# A two-helix minibinder on a FadR family transcriptional regulator

## The covered surface

The target was a FadR family transcriptional regulator from *Acinetobacter*, one of a family of proteins that bind DNA and control transcription. The binder, a 65-residue minibinder, laid two helices over a surface built from helical stretches of the target. The middle of this surface is greasy and rich in aromatic rings, and its rim is charged, acidic on one side and basic on the other. Structures and binding effects alike were computed, the latter by scoring interfaces that a model had generated; nothing was measured.

Target sequence: MRSLGFVETRHGIGTFVKEQTVEQNFLLSNASLETINDIISLLELRISLESEAVFLASERRKQIHIDKMKAALEDFERHISSDANDGTVKADYDFHIAIAEASENQYFVDFLKYLGEKIIPRARVKSIEQSPENREEYLKAVHHDHVNIYNAIVDQDGLLARQMMRAHLSKSIKKFKQ

Starting binder sequence: NDEEEEELEREEKFLKIMQHILQQMMKRYEENEDEEEAEEDLYYLGKFGRVLAKFMKKFAKKVAQ

The predicted pose of the binder on its target:
């Protein structure tokens, strides 16, 4: 087994459990300039977790999971032309939650629910896109990525679903690093 | 007080959630025979592990006080 070094060499999970609270609050509660760094950090966590979740979802999904994912995609599409982000943020979050549910690993679901809708960058940063046309174009690209991920899950192609999820979230990171 | 104790319990539960997710990711990494895919897995596993370690360190300080 390859070691992660820093994490695997620490004795006793209990020692690390005693020290972790303050940085979580920093990542989740600060809103201003630190918001961009927090968004990037959350996206990196999401890549790690959701690439595994989508792989498992592709193997384990049933029709009820497919229906929930499809409903979230339809909700997203209905709100693309809206001036407010609220509808697409909720639908985006619901799509990722549905994938985590399809993985049949409750830890993935609980992780995303603990963080809530703020894992979706648009919930946190409103002024990056100045034009309604540019925002709509961006949202259509997000929807396209989600549909491709959905189709890979429906086809039970776990490797493709994993690759597409990583690409989708990595593209989001690049947008905020520019 | 009771609100601080409840917050600590939620934070501890979240840390356990992250620990289990890390274990799942390590299992996937160990099972991955493609060297290029394993390298990518290790990169994101490392990112997740470092964030988890920081949270564990901060939580331990809060509990020790």
């Amino acid at each position: 087994m390859r070691s992660l070094g820093f994490v695997e060499t620490r004795h006793g999970i209990g020692t690390f459990v005693k020290e972790q609270t303050v940085e979580q609050n920093f990542l989740l509660s600060n809103a201003s300039l630190e918001t961009i760094n927090d968004i990037i950090s959350l996206l990196e966590l999401r890549i790690s977790l959701e690439s595994e979740a989508v792989f498992l979802a592709s193997e384990r999904r049933k029709q009820i999971h497919i229906d929930k994912m499809k409903a979230a995609l339809e909700d997203f599409e209905r709100h693309i032309s809206s001036d407010a982000n609220d509808g697409t943020v909720k639908a985006d979050y619901d799509f990722h939650i549905a994938i985590a549910e399809a993985s049949e690993n409750q830890y993935f679901v609980d992780f995303l629910k603990y963080l809530g809708e703020k894992i979706i960058p648009r919930a946190r940063v409103k002024s990056i896109e100045q034009s309604p046309e540019n925002r709509e174009e961006y949202l259509k690209a997000v929807h396209h990525d989600h549909v491709n991920i959905y189709n890979a899950i429906v086809d039970q192609d776990g490797l493709l679903a994993r690759q597409m999820m990583r690409a989708h979230l990595s593209k989001s990171i690049k947008k905020f690093k520019q | 007080n009771d609100e601080e104790e409840e917050e600590l319990e939620r934070e501890e539960k979240f840390l356990k959630i992250m620990q289990h997710i890390l274990q799942q990711m390590m299992k996937r990494y160990e099972e991955n025979e493609d060297e290029e895919e394993a390298e990518e897995d290790l990169y994101y596993l490392g990112k997740f592990g470092r964030v988890l370690a920081k949270f564990m360190k901060k939580f331990a300080k809060k509990v020790a006080q």

The greasy centre comprises the target's L45, L49, Y107, F108, F111, Y114 and L115. The target's E44 and E52 supply negative charge, and its R162 and R166 positive charge. In the starting design, helix 1 of the binder placed F14, I17, M18 and I21 against the aromatic cluster, with R28 beside E52. Helix 2 placed F48 and V51 near the target's L45, K47 beside E44, and E40 and D41 beside the two arginines. Each design below altered the running best, which at first was this starting binder.

## The acidic edge and the aromatic end

The first design carried K47Q. On helix 2, K47 packed on the target's E44 and formed a salt bridge with it; glutamine is polar but uncharged.

Predicted binding was unchanged, and the running best stayed as it was. Q47 still packed on E44 in a slightly different pose, and the binder's E37 gained a contact with the target's L159. The salt bridge probably contributed little here.

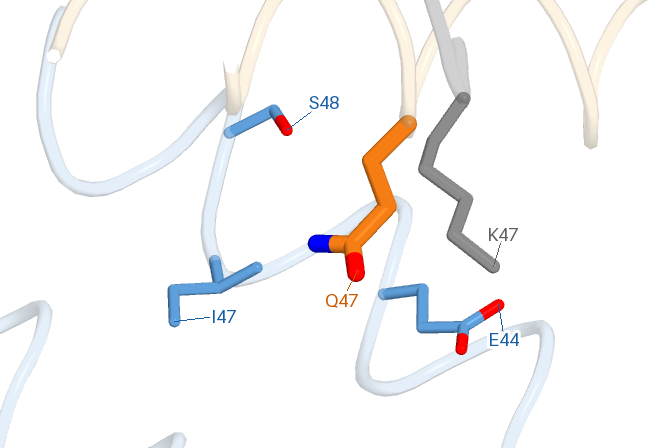
K47Q on the binder, with the old side chain in gray, the new one in orange and the target's E44, I47 and S48 in blue. These views use one predicted model apiece and draw its polar contacts as dashes; the discussion ignores those that don't recur across predictions.

The next design combined F14A with L42Y. The binder's F14, on helix 1, packed on the target's F111, Y114 and L115, whereas the binder's L42, on helix 2, had no steady contact with the target.

The pair was predicted to destabilize the complex severely, and it was not kept. The model gave no reliable placement for either new side chain. Loss of the large ring at position 14 is a plausible cause, but the two substitutions were not separated.

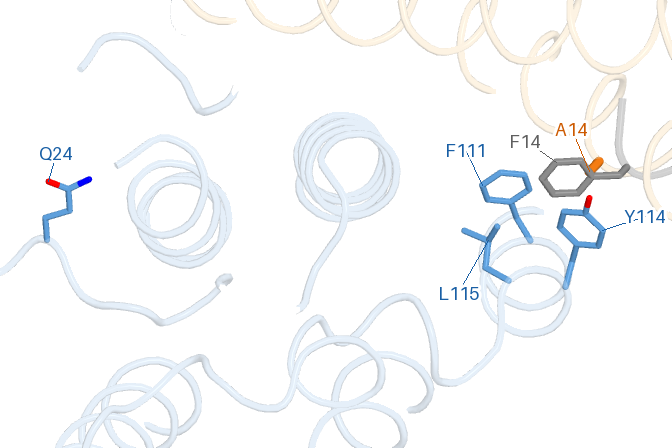
F14A on the binder, beside the target's F111, Y114 and L115.

A60R put a long, charged side chain on helix 2 at a position where alanine had made no steady contact with the target.

The modelled interface neither improved nor deteriorated, so the substitution was dropped. R60 also found no steady partner, although the pose shifted and the binder's Q24 came to pack on the target's F108. Position 60 probably lies too far from the target to matter much.

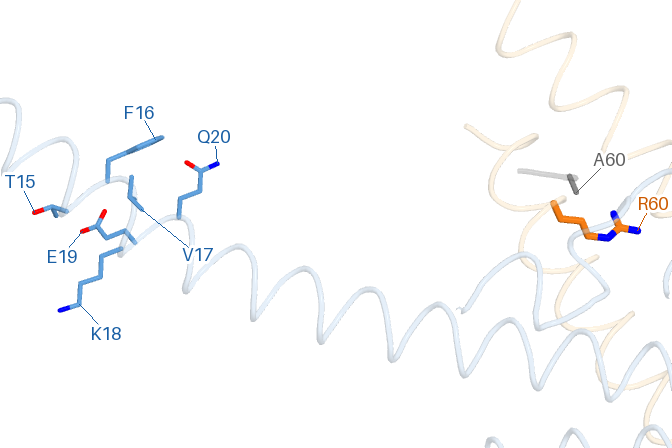
A60R on the binder, with the target's T15 to Q20 drawn.

F14M and R28L were then introduced together. F14 still covered F111, Y114 and L115 of the target; R28, on the same helix, packed on E52 and F55, formed a salt bridge with E52 and sat close to the like-charged R162.

Predicted affinity was much lower, and the running best was retained. No dependable pose emerged from which to read new contacts. The pair removed both an aromatic ring and a positive charge facing an acid, either of which might explain the loss.

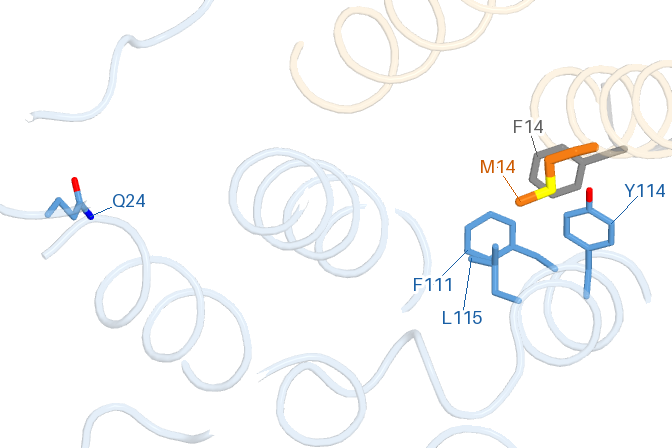
F14M on the binder, beside the target's F111, Y114 and L115.

K54H changed a helix 2 lysine that had no steady contact with the target.

This single substitution was expected to hurt binding badly, and it was rejected. The interface could not be modelled with confidence, and the earlier contacts do not explain so large an effect.

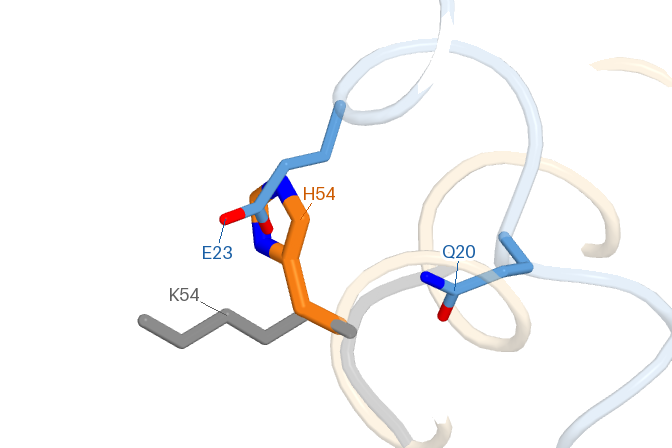
K54H on the binder, laid onto the earlier design's pose, with the target's Q20 and E23 drawn.

## The L45 and S48 contact and the Y107 ring

F48Y added a hydroxyl group to a ring in the middle of helix 2. F48 had packed on the target's L45, S48 and F111.

The modelled interface improved, and F48Y was carried forward in a new running best. Y48 kept its packing on L45 and S48 but lost F111, while the binder's M18 gained a contact with L45 as the pose shifted. The hydroxyl may suit a site where greasy L45 lies next to polar S48.

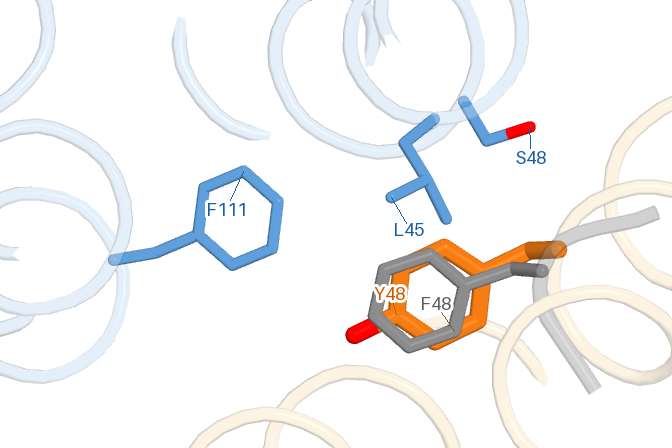
F48Y on the binder, beside the target's L45, S48 and F111.

H20K followed on helix 1. H20 had packed on the target's Y107 and formed a hydrogen bond with it.

The substitution was predicted to stabilize the complex by a large margin, and it joined F48Y in the running best. K20 still packed on Y107 but without the hydrogen bond. Elsewhere, the binder's K54 gained a hydrogen bond to the target's S41, and its F55 packed on the target's L42; I17 lost D110, and the backbone of Y44 lost its hydrogen bond to S48. The gains on helix 2 may account for the improvement, since the contacts at position 20 itself do not.

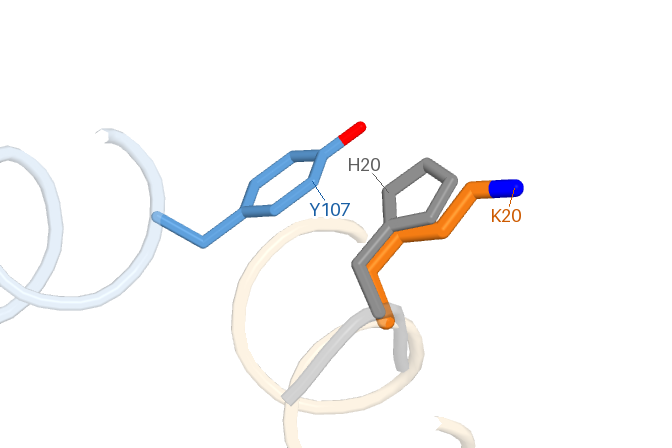
H20K on the binder, beside the target's Y107.

## The S41 and L45 patch

R28S and V51S were tried together. R28 retained its packing on E52 and F55, its salt bridge with E52 and its closeness to R162. V51, on helix 2, now packed on the target's S41 and L45.

Predicted binding was sharply reduced, and neither substitution was adopted. The model was unsure of the resulting interface. Both changes shortened a side chain that touched the target, so the pair alone could not show which one mattered.

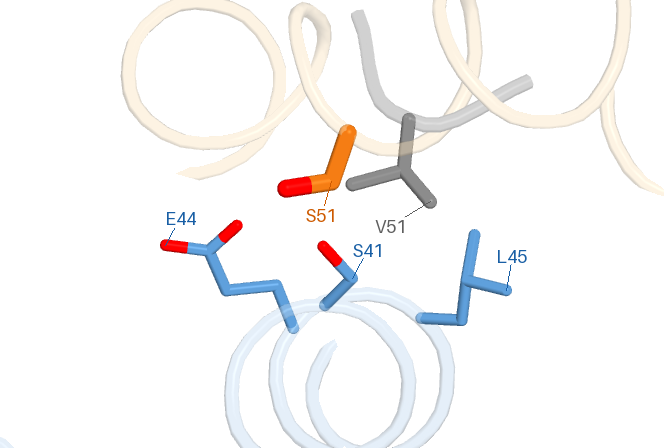
V51S on the binder, laid onto the earlier design's pose, beside the target's S41, E44 and L45.

V51S was then made alone, against the same packing on S41 and L45.

It too was predicted to destabilize the complex strongly, and the running best did not change. Again no trustworthy pose was available. Serine is small and polar, and probably a poor replacement for valine against the greasy L45. This substitution was therefore enough by itself to give a large predicted loss.

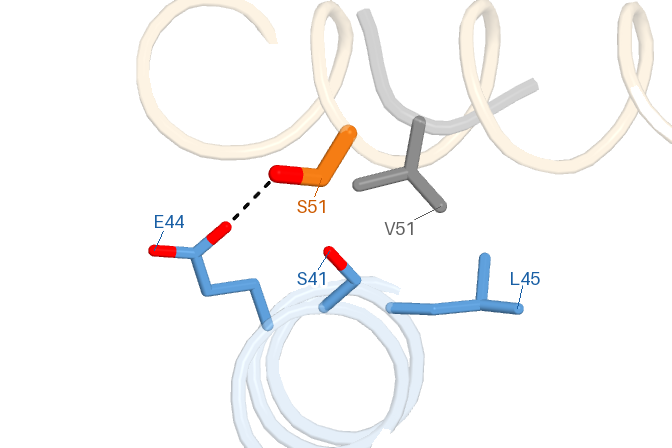
V51S on the binder as a single change, beside the target's S41, E44 and L45.

## The charged rim

E40A removed an acidic side chain from helix 2. E40 had packed on the target's R166 and formed a salt bridge with it.

Predicted affinity was neither higher nor lower, and E40 was kept. A40 made only slight contact with R166, while the binder's E37 gained packing on L159. The neighbouring D41, which kept its salt bridges with R162 and R166, may have been sufficient.

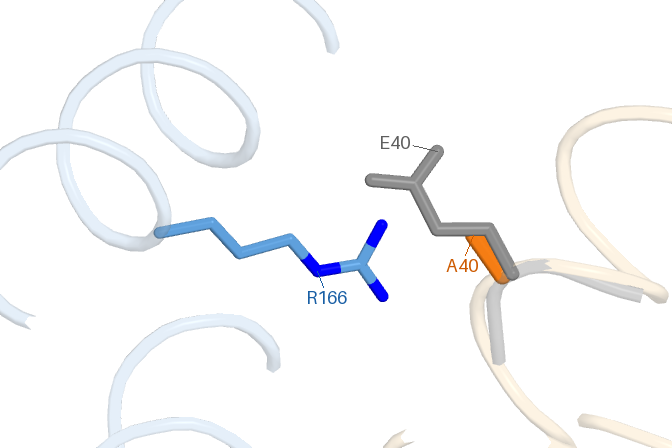
E40A on the binder, with the old binder laid onto the new pose, beside the target's R166.

R28S returned, this time with K47Q. R28 had the contacts already described; K47 packed on E44 and bridged to it, but now also sat near the like-charged K177 of the target.

The combination was expected to hurt binding severely, and it was set aside. S28 was left with only a marginal contact to E52, and Q47 still packed on E44. In the shifted pose, the backbone of Y44 regained its hydrogen bond to S48, but F55 lost the target's L42. Loss of the positive charge facing E52 is the likelier cause, since K47Q alone had been neutral in the starting design.

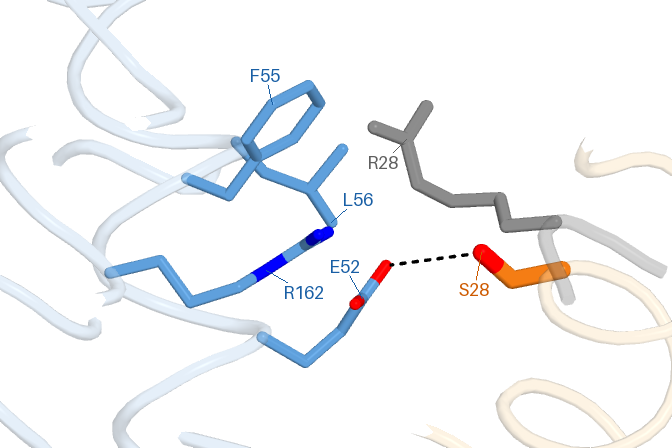
R28S on the binder, beside the target's E52, F55, L56 and R162.

## The middle of helix 2

Y48W enlarged the aromatic side chain that packed on the target's L45 and S48.

The modelled interface deteriorated markedly, and Y48 remained. W48 touched L45, L49 and F111 but no longer S48. The pose moved, with M18 losing L45 and Y44 losing R166, while I17 regained D110. Tryptophan is probably too bulky for this site, despite its wider greasy contact.

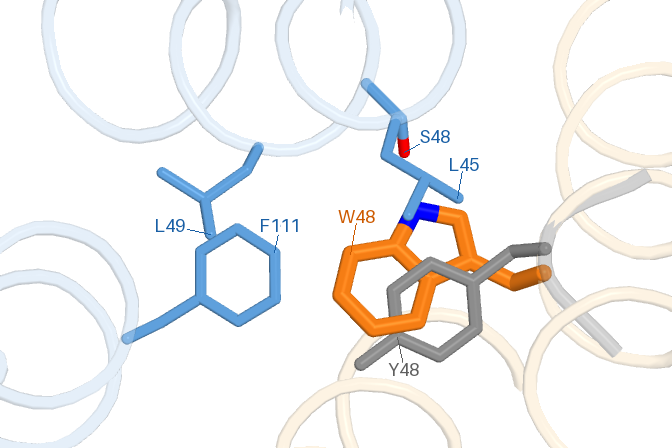
Y48W on the binder, with the old binder laid onto the new pose, beside the target's L45, S48, L49 and F111.

Y48I replaced the same ring, with its contacts to L45 and S48, by a branched aliphatic side chain.

A large loss of predicted affinity followed, and this design was also discarded. Its contacts could not be assigned reliably. Isoleucine has neither a ring nor a hydroxyl, and this may be why it did not substitute for tyrosine.

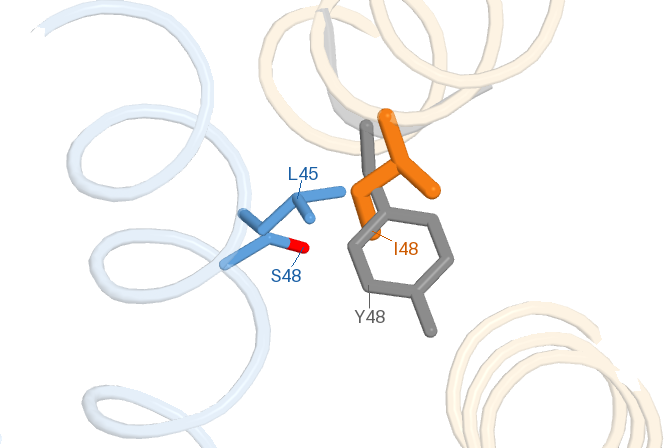
Y48I on the binder, laid onto the earlier design's pose, beside the target's L45 and S48.

## The S48, E52 and E44 face

M25L and K47Q were made together. M25, on helix 1, packed on the target's S48; K47 packed on E44, bridged to it and lay near K177.

Predicted binding was improved, and both substitutions entered the running best alongside F48Y and H20K. L25 packed on S48 and also on E52, and Q47 kept its packing on E44. In the shifted pose, the backbone of Y44 formed a hydrogen bond to S48, though its packing there was lost, and V51 gained E44. The broader contact of L25 may have helped, but the gain cannot be assigned to either substitution.

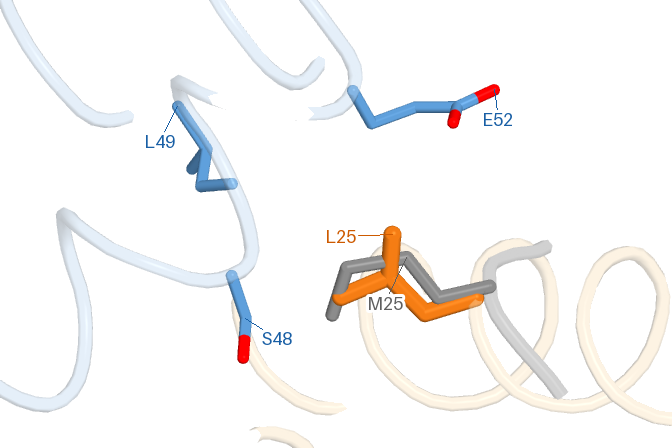
M25L on the binder, beside the target's S48, L49 and E52.

R28K exchanged one positively charged side chain for another, where R28 packed on E52 and F55 and bridged to E52.

Predicted binding was essentially the same, and arginine was retained. K28 preserved the packing and salt bridge with E52 but lost F55; D41 lost its salt bridge with R162, and V51 its contact with E44. Keeping the positive charge was probably what mattered.

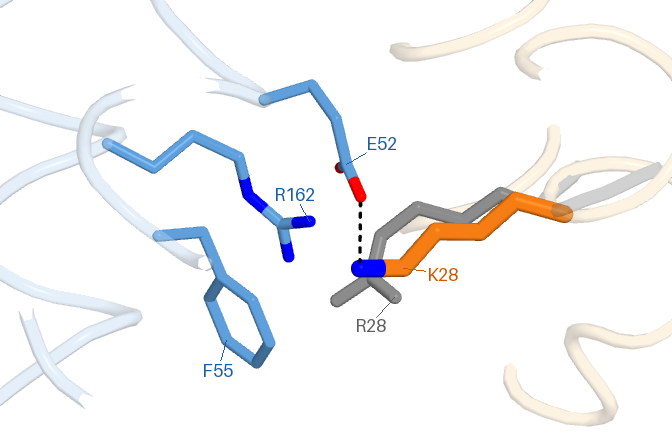
R28K on the binder, beside the target's E52, F55 and R162.

Q47M and L52I were paired on helix 2. Q47 packed on the target's E44, and the binder's L52 only grazed the target's L45.

Predicted affinity was lower, and neither change was kept. Both new side chains made the same contacts as the old ones, in a shifted pose, so the contacts do not explain the loss. A greasy methionine facing acidic E44 may be unfavourable, but the pair leaves this open.

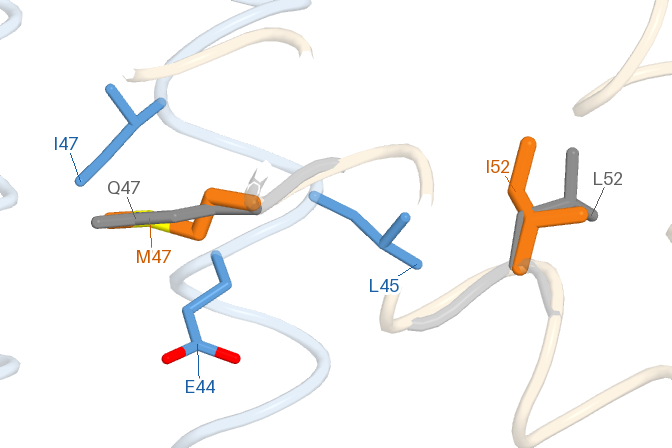
Q47M and L52I on the binder, with the old binder laid onto the new pose, beside the target's E44, L45 and I47.

## The F111, Y114 and L115 corner

F14V changed position 14 alone, where the phenylalanine packed on F111, Y114 and L115.

The substitution was predicted to destabilize the complex, and F14 stayed. V14 kept F111 and Y114 but lost L115, and F55 lost the target's L42. The smaller, non-aromatic side chain probably covered this corner less well.

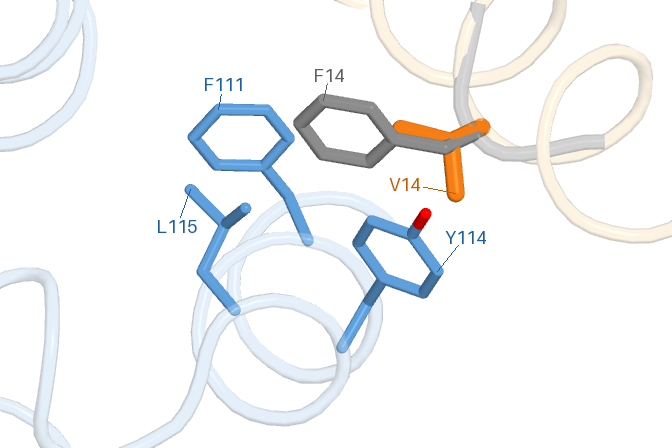
F14V on the binder, beside the target's F111, Y114 and L115.

## The assembled interface

The best design overall was therefore the running best carrying H20K, M25L, K47Q and F48Y. Its predicted binding was far better than that of the starting design.

Final binder sequence: NDEEEEELEREEKFLKIMQKILQQLMKRYEENEDEEEAEEDLYYLGQYGRVLAKFMKKFAKKVAQ

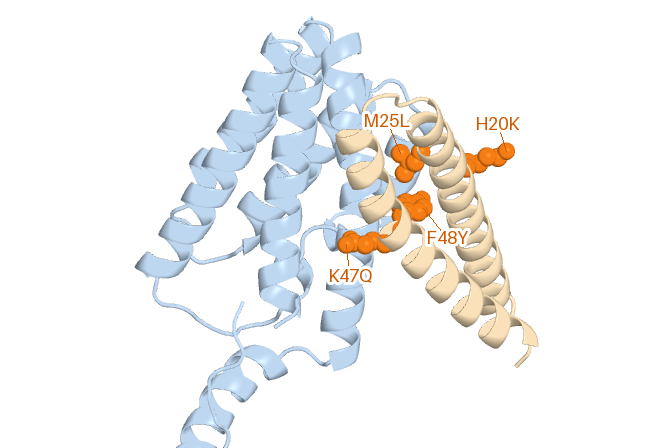
The whole final complex, with the target in pale blue, the binder in pale orange and the side chains that differ from the start as orange spheres.

## What this target wants from a binder

The predictions favor a greasy, partly aromatic core. On helix 1, position 14 should remain phenylalanine: valine alone was worse, and alanine and methionine appeared only in pairs that failed badly. I17 and I21 also line the aromatic cluster, but they were never varied. On helix 2, position 48 favors tyrosine over phenylalanine, with tryptophan and isoleucine both much worse, and position 51 needs a greasy side chain such as valine rather than serine.

Around this core, charge should complement the target. Position 28 needs a positive charge facing E52; lysine served as well as arginine, while serine and leucine were tried only in failing pairs. D41 faces R162 and R166, and E40 appears dispensable beside it. Lysine is favored over histidine at position 20 and also at position 54, though the contacts explain neither preference fully. Glutamine is acceptable at position 47, and leucine at position 25 is promising, but its benefit was never isolated.

What to avoid, on these predictions, is shrinking the side chains that fill the greasy centre, overfilling the site at position 48, or removing the positive charge beside E52.